Scientist: The target is a bacterial Rrf2 family transcriptional regulator: MKQISSRFSMAVHILSMIALDPLYSTGDRIARSINSNPVVIRRIMAQLKKAGYIETKSGVAGASLRVSPERLTLLDIYRAVESVEGNQLFNFHKEPDPNCSVGMNIESVLLPQLSHAQKAMENELDSVTLAQIVEQLRTKVNAK

The starting nanobody, numbered sequentially along its chain, is: EVQLVESGGGLVQAGGSLRLSCVASGIIISEVYLAWYRQPPGNERDWVATILRRGTIYADSVKGRFTVSRDNAKNTLYLQMNSLEPEDTATYYCWDNTHRIWGQGTLVTVSS

Where do they meet?

Colleague: On a largely helical patch of the target. Lys50 to Tyr53 and Arg66 to Val84 supply most of the site, with Lys119 and Asp126 alongside. All three binder CDRs and some framework residues take part. Every structure and verdict on binding here is computed, not measured. Each step is compared with the baseline, the best design so far.

Scientist: What happens with aspartate in place of the binder's Arg53, in CDR2?

Colleague: The predicted effect is negative. Arg53 forms a salt bridge with the target's Asp126 and lies against Asp76, to which its backbone also hydrogen-bonds. The variant has no reliable pose, but an acid between those acids would probably be repelled.

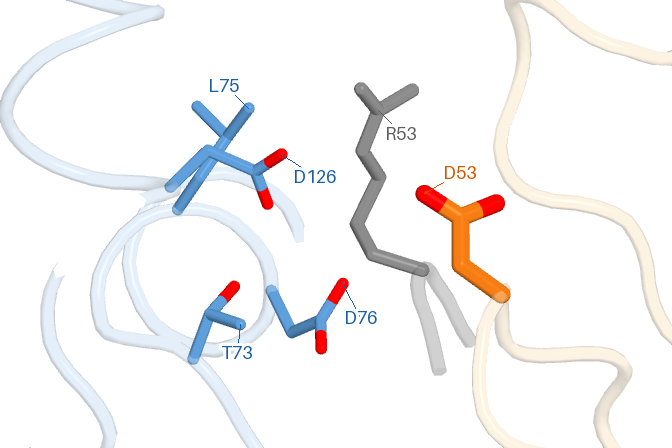
Aspartate in place of Arg53 near the target's Asp76 and Asp126, with the old side chain gray, the new one orange and target residues blue. The close-ups each come from a single predicted structure, whose polar contacts are dashed; the text counts only contacts that most of the models share.

Scientist: And methionine in place of Leu52, next door?

Colleague: It ranks about the same, so the baseline stays. Leucine rests against the target's Tyr53, Leu72 and Asp76. Methionine keeps Tyr53 and reaches Val67 instead of the others, while the binder's Arg53 loses hold of Asp76. The exchange seems to balance out.

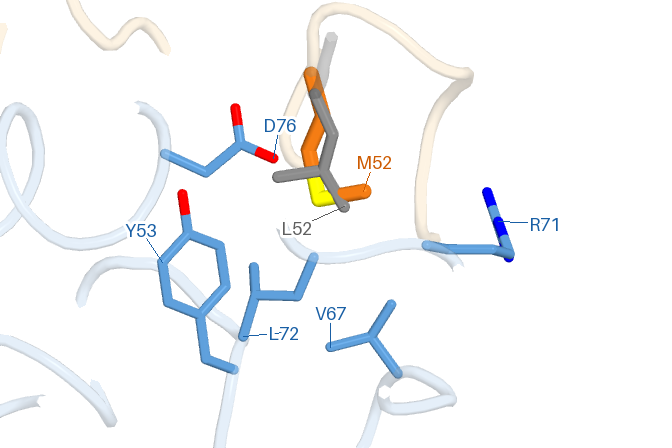
Methionine in place of Leu52, with the target's Tyr53, Val67, Leu72 and Asp76.

Scientist: What about methionine in place of Thr50, also in CDR2?

Colleague: That is expected to hurt. Threonine hydrogen-bonds to the backbone of the target's Ala51. Methionine lacks the hydroxyl and may be too long, though its placement is uncertain.

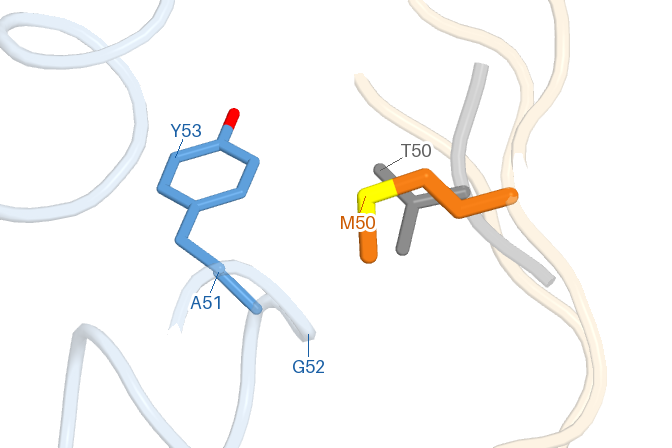
Methionine in place of Thr50, beside the target's Ala51, Gly52 and Tyr53.

Scientist: In CDR1, how does arginine in place of Tyr33 fare?

Colleague: It ranks worse. Tyrosine hydrogen-bonds to the target's Tyr53 and Ala51 backbone, and leans on both residues and on Arg79. No dependable complex emerges, but a positive charge beside Arg79 is a plausible problem.

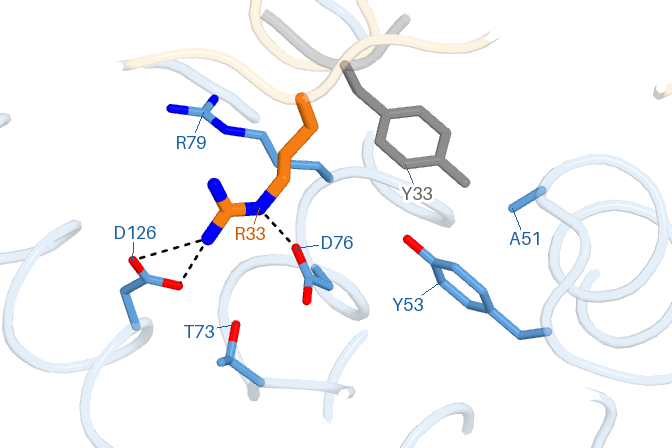
Arginine in place of Tyr33, with the target's Ala51, Tyr53 and Arg79.

Scientist: And tryptophan in place of Glu31, in the same loop?

Colleague: The mutation is predicted to weaken binding. Glutamate pairs with the target's Lys119, and its backbone hydrogen-bonds to Arg79. Tryptophan cannot form that salt bridge, which may be why the variant has no convincing pose.

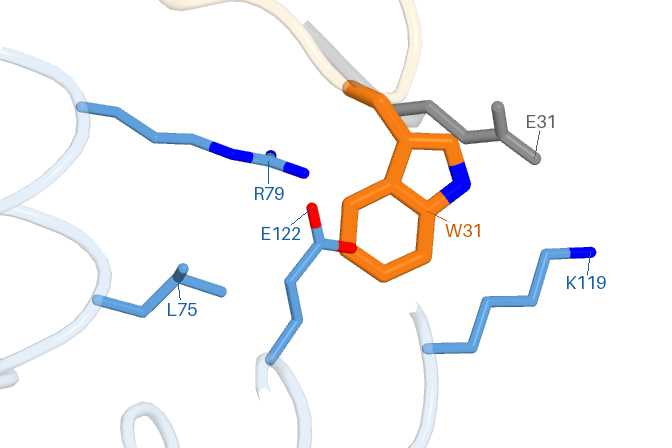
Tryptophan in place of Glu31, near the target's Arg79 and Lys119.

Scientist: Back in CDR2, what does threonine in place of Ile57 do?

Colleague: It is predicted to be harmful. Isoleucine covers the target's Gly52 and Val67. Smaller, polar threonine presumably covers that nonpolar surface less well, although its contacts cannot be read reliably.

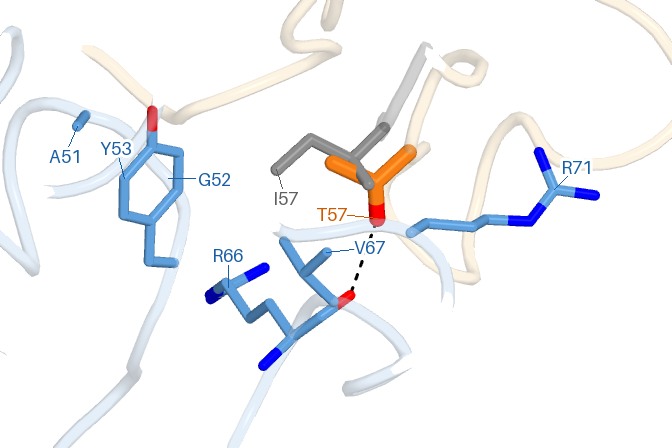
Threonine in place of Ile57, with the target's Gly52 and Val67.

Scientist: How about glutamine in place of Leu52?

Colleague: That ranks worse. Leucine sits against the target's Tyr53, Leu72 and Asp76, whereas glutamine yields no trustworthy arrangement. Since similarly sized methionine is tolerated, the polar amide is the likely trouble.

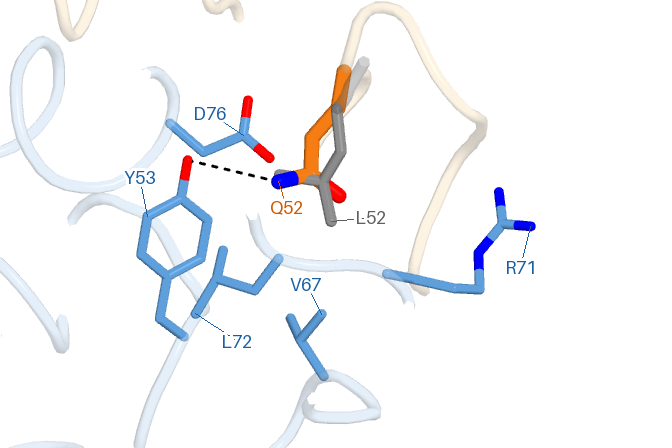
Glutamine in place of Leu52, near the target's Tyr53, Leu72 and Asp76.

Scientist: And proline in place of Leu52?

Colleague: The predicted effect is negative, and the pose is unresolved. Proline probably cannot match leucine's reach toward the target's Tyr53 and Leu72, and it may distort the CDR2 backbone.

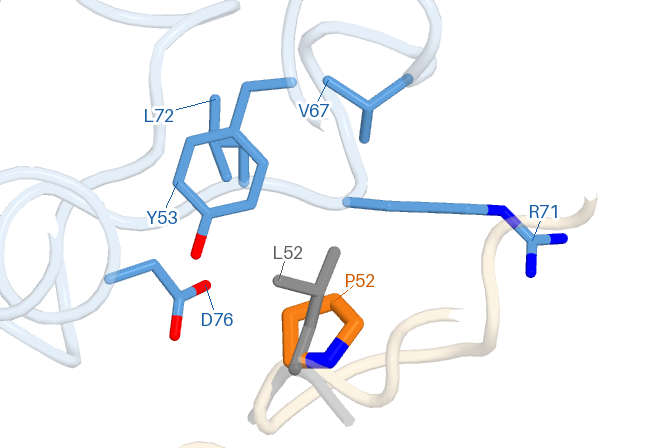
Proline in place of Leu52, beside the target's Tyr53, Leu72 and Asp76.

Scientist: What comes of glutamine in place of Ser30, in CDR1?

Colleague: It is predicted to be harmless, with no gain, so serine stays. Either residue only grazes the target's Arg79, leaving little to win or lose.

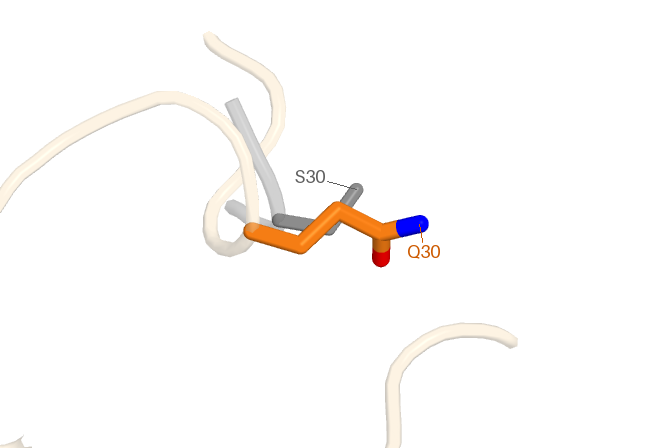
Glutamine in place of Ser30, with no target residue close enough to be drawn.

Scientist: And leucine in place of Arg54, in CDR2?

Colleague: It is expected to hurt. Arginine lies along the target's Arg71 and Thr73. The variant's pose is doubtful, but leucine may lack the length and polar tip that suit this spot.

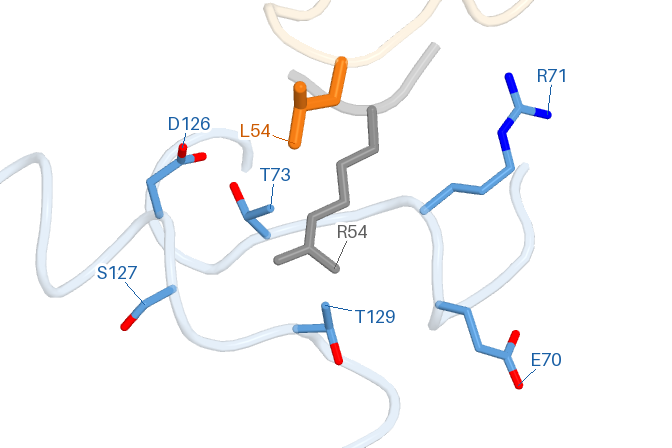
Leucine in place of Arg54, laid onto the earlier design's pose, near the target's Glu70, Arg71 and Thr73.

Scientist: In CDR3, what about aspartate in place of Asn97?

Colleague: That is predicted to weaken binding. Asparagine hydrogen-bonds to the backbone of the target's Ala80. Aspartate has nearly the same shape, so its charge, perhaps facing backbone oxygens, is the suspect, though no firm pose confirms this.

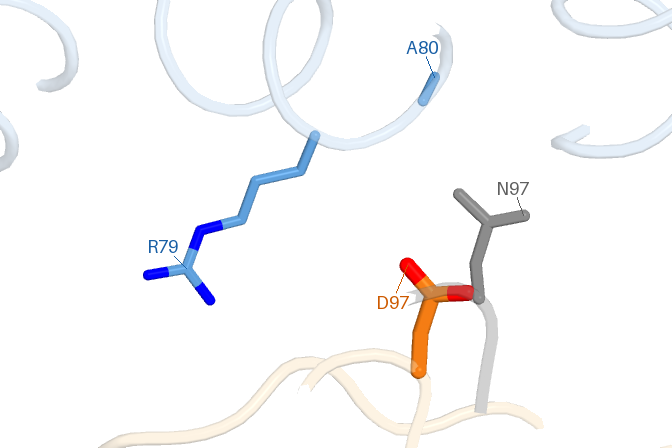
Aspartate in place of Asn97, beside the target's Arg79 and Ala80.

Scientist: What does isoleucine in place of Leu52 do?

Colleague: It ranks better and becomes the baseline. Isoleucine keeps leucine's contacts with the target's Tyr53, Leu72 and Asp76 and adds Arg71. The binder also gains hydrogen bonds from Tyr33 to Asp76 and from Arg54 to the Glu70 backbone. This position seems to need a sizeable hydrophobic side chain, and branching near the backbone may improve the fit.

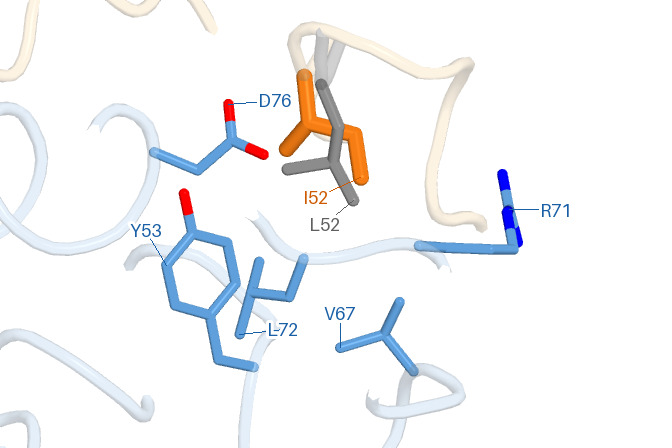
Isoleucine in place of Leu52, with the target's Tyr53, Arg71, Leu72 and Asp76.

Scientist: And histidine in place of Thr98, in CDR3?

Colleague: The predicted effect is neutral, so threonine stays. Both residues touch the target's Val84 and share a backbone hydrogen bond with it. Histidine adds a hydrogen bond to Asn87, and the binder's Arg100 settles against Ser83, but these extra contacts bring no evident advantage.

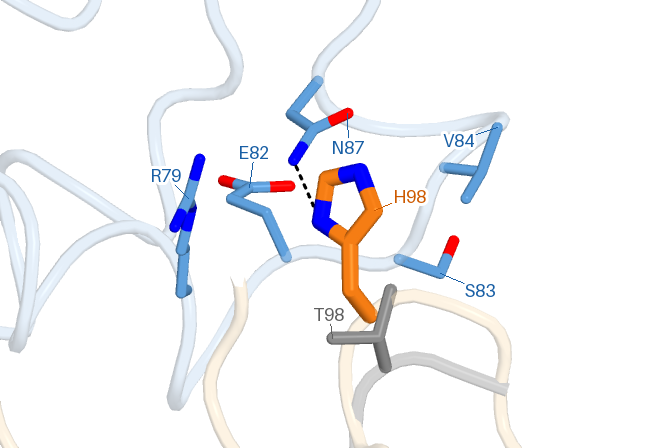
Histidine in place of Thr98, near the target's Ser83, Val84 and Asn87.

Scientist: How does asparagine in place of Arg100 fare, further along CDR3?

Colleague: It is predicted to be helpful and joins Ile52 in the baseline. Arginine only brushes the target's Gln47 and Val81 to Ser83, and asparagine just skims Lys50. The binder's Arg53 is no longer close to the like-charged Arg79, but its Arg54 loses the bond to Glu70. These contacts do not clearly explain the gain.

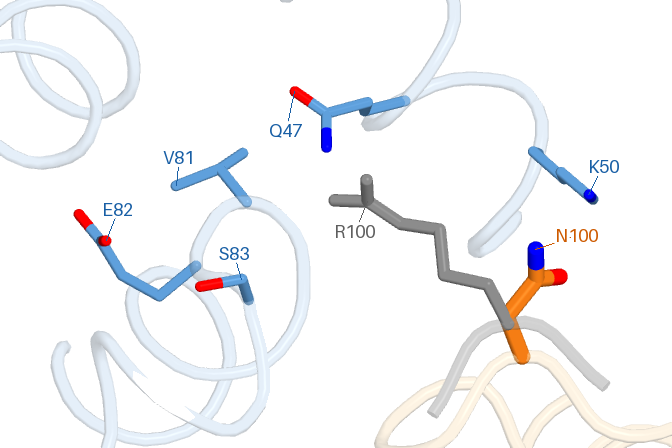
Asparagine in place of Arg100, with the target's Gln47, Lys50, Val81, Glu82 and Ser83.

Scientist: What about leucine in place of Tyr33, in CDR1?

Colleague: It is predicted to strengthen binding and is carried forward. In the baseline, tyrosine hydrogen-bonds to the target's Asp76 and presses on it and Arg79. Leucine gives up Asp76 and nestles against Arg79 and Ala80. The binder's Arg54 regains its bond to Glu70, although its Arg53 nears Arg79 again. Given the arginine result, an uncharged side chain seems to matter more here than a hydrogen bond.

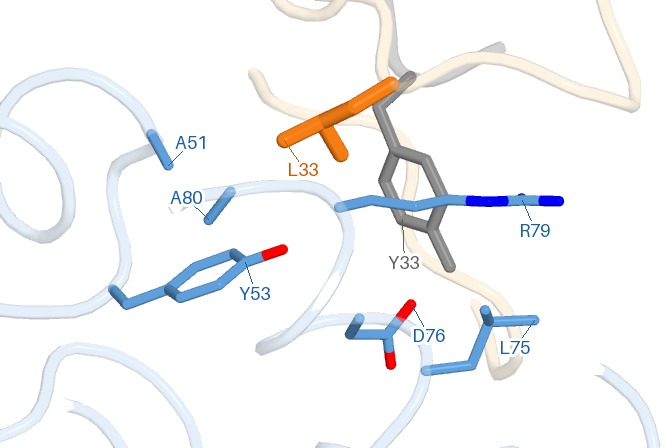
Leucine in place of Tyr33, near the target's Asp76, Arg79 and Ala80.

Scientist: And phenylalanine in place of Val32, beside it?

Colleague: The ranking is essentially unchanged, so valine stays. Both side chains hardly reach the target's Arg79. The binder's Thr98 gains contact with Val84, without apparent benefit.

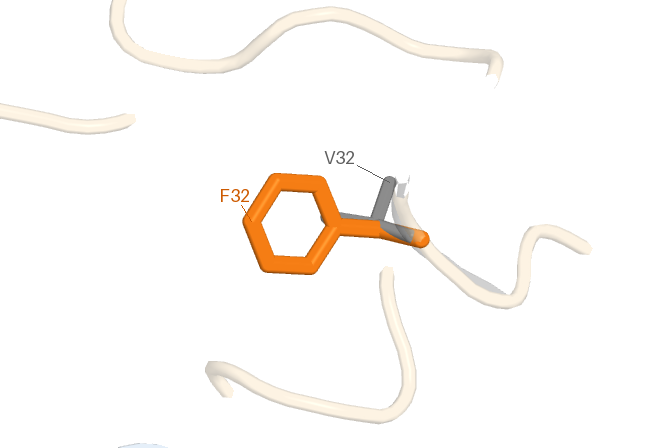
Phenylalanine in place of Val32, with no target residue near enough to be drawn.

Scientist: What happens with leucine in place of Asn97?

Colleague: It is expected neither to help nor to hurt, and the baseline stands. Asparagine, now hydrogen-bonded to the backbone of the target's Arg79, gives way to leucine resting on Ala51. The bond looks replaceable, which supports charge as the difficulty with aspartate.

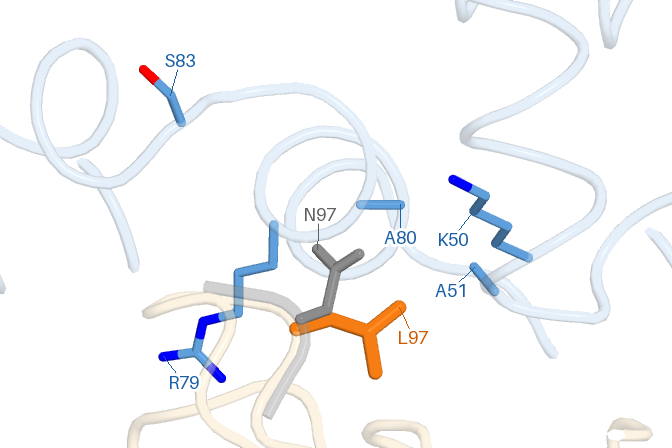
Leucine in place of Asn97, with the target's Ala51, Arg79 and Ala80.

Scientist: Which design is best overall?

Colleague: The one carrying Leu33, Ile52 and Asn100. It ranks far better than the start and has a confidently predicted interface: EVQLVESGGGLVQAGGSLRLSCVASGIIISEVLLAWYRQPPGNERDWVATIIRRGTIYADSVKGRFTVSRDNAKNTLYLQMNSLEPEDTATYYCWDNTHNIWGQGTLVTVSS

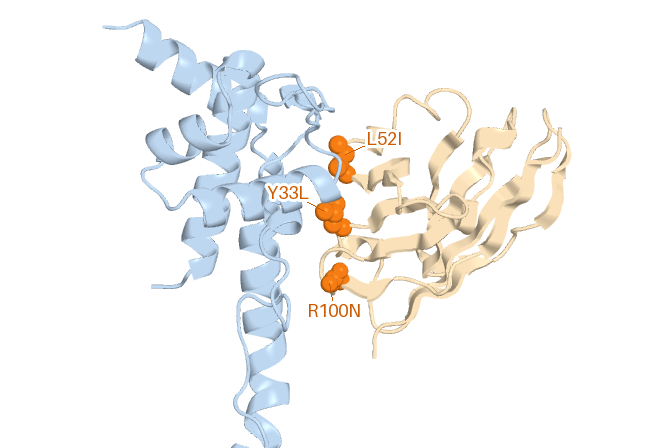
The whole final complex, with the target pale blue, the binder pale orange and side chains that differ from the start as orange spheres.

Scientist: So what does this target want from a binder?

Colleague: The predictions favor a hydrophobic center ringed by matched polar contacts. In the binder, that means Ile52 against the target's Tyr53, Arg71 and Leu72, Ile57 against Val67, and Leu33 against Arg79 and Ala80. Around them, the binder's Arg53 pairs with Asp126 and its Glu31 with Lys119, while its Thr50 and Arg54 hydrogen-bond to the target's backbone at Ala51 and Glu70. The framework's Tyr37, Trp47 and Trp95 cover the target's Lys50, Gly52 and Arg66, though no step tests them.

At the binder's edge, asparagine is favored over arginine at 100, while 30, 32 and 98 tolerate the mutations tried. The predictions argue against acids at 53 or 97, arginine at 33, polar residues at 52 or 57, proline at 52, and hydrophobic replacements at 31, 50 or 54.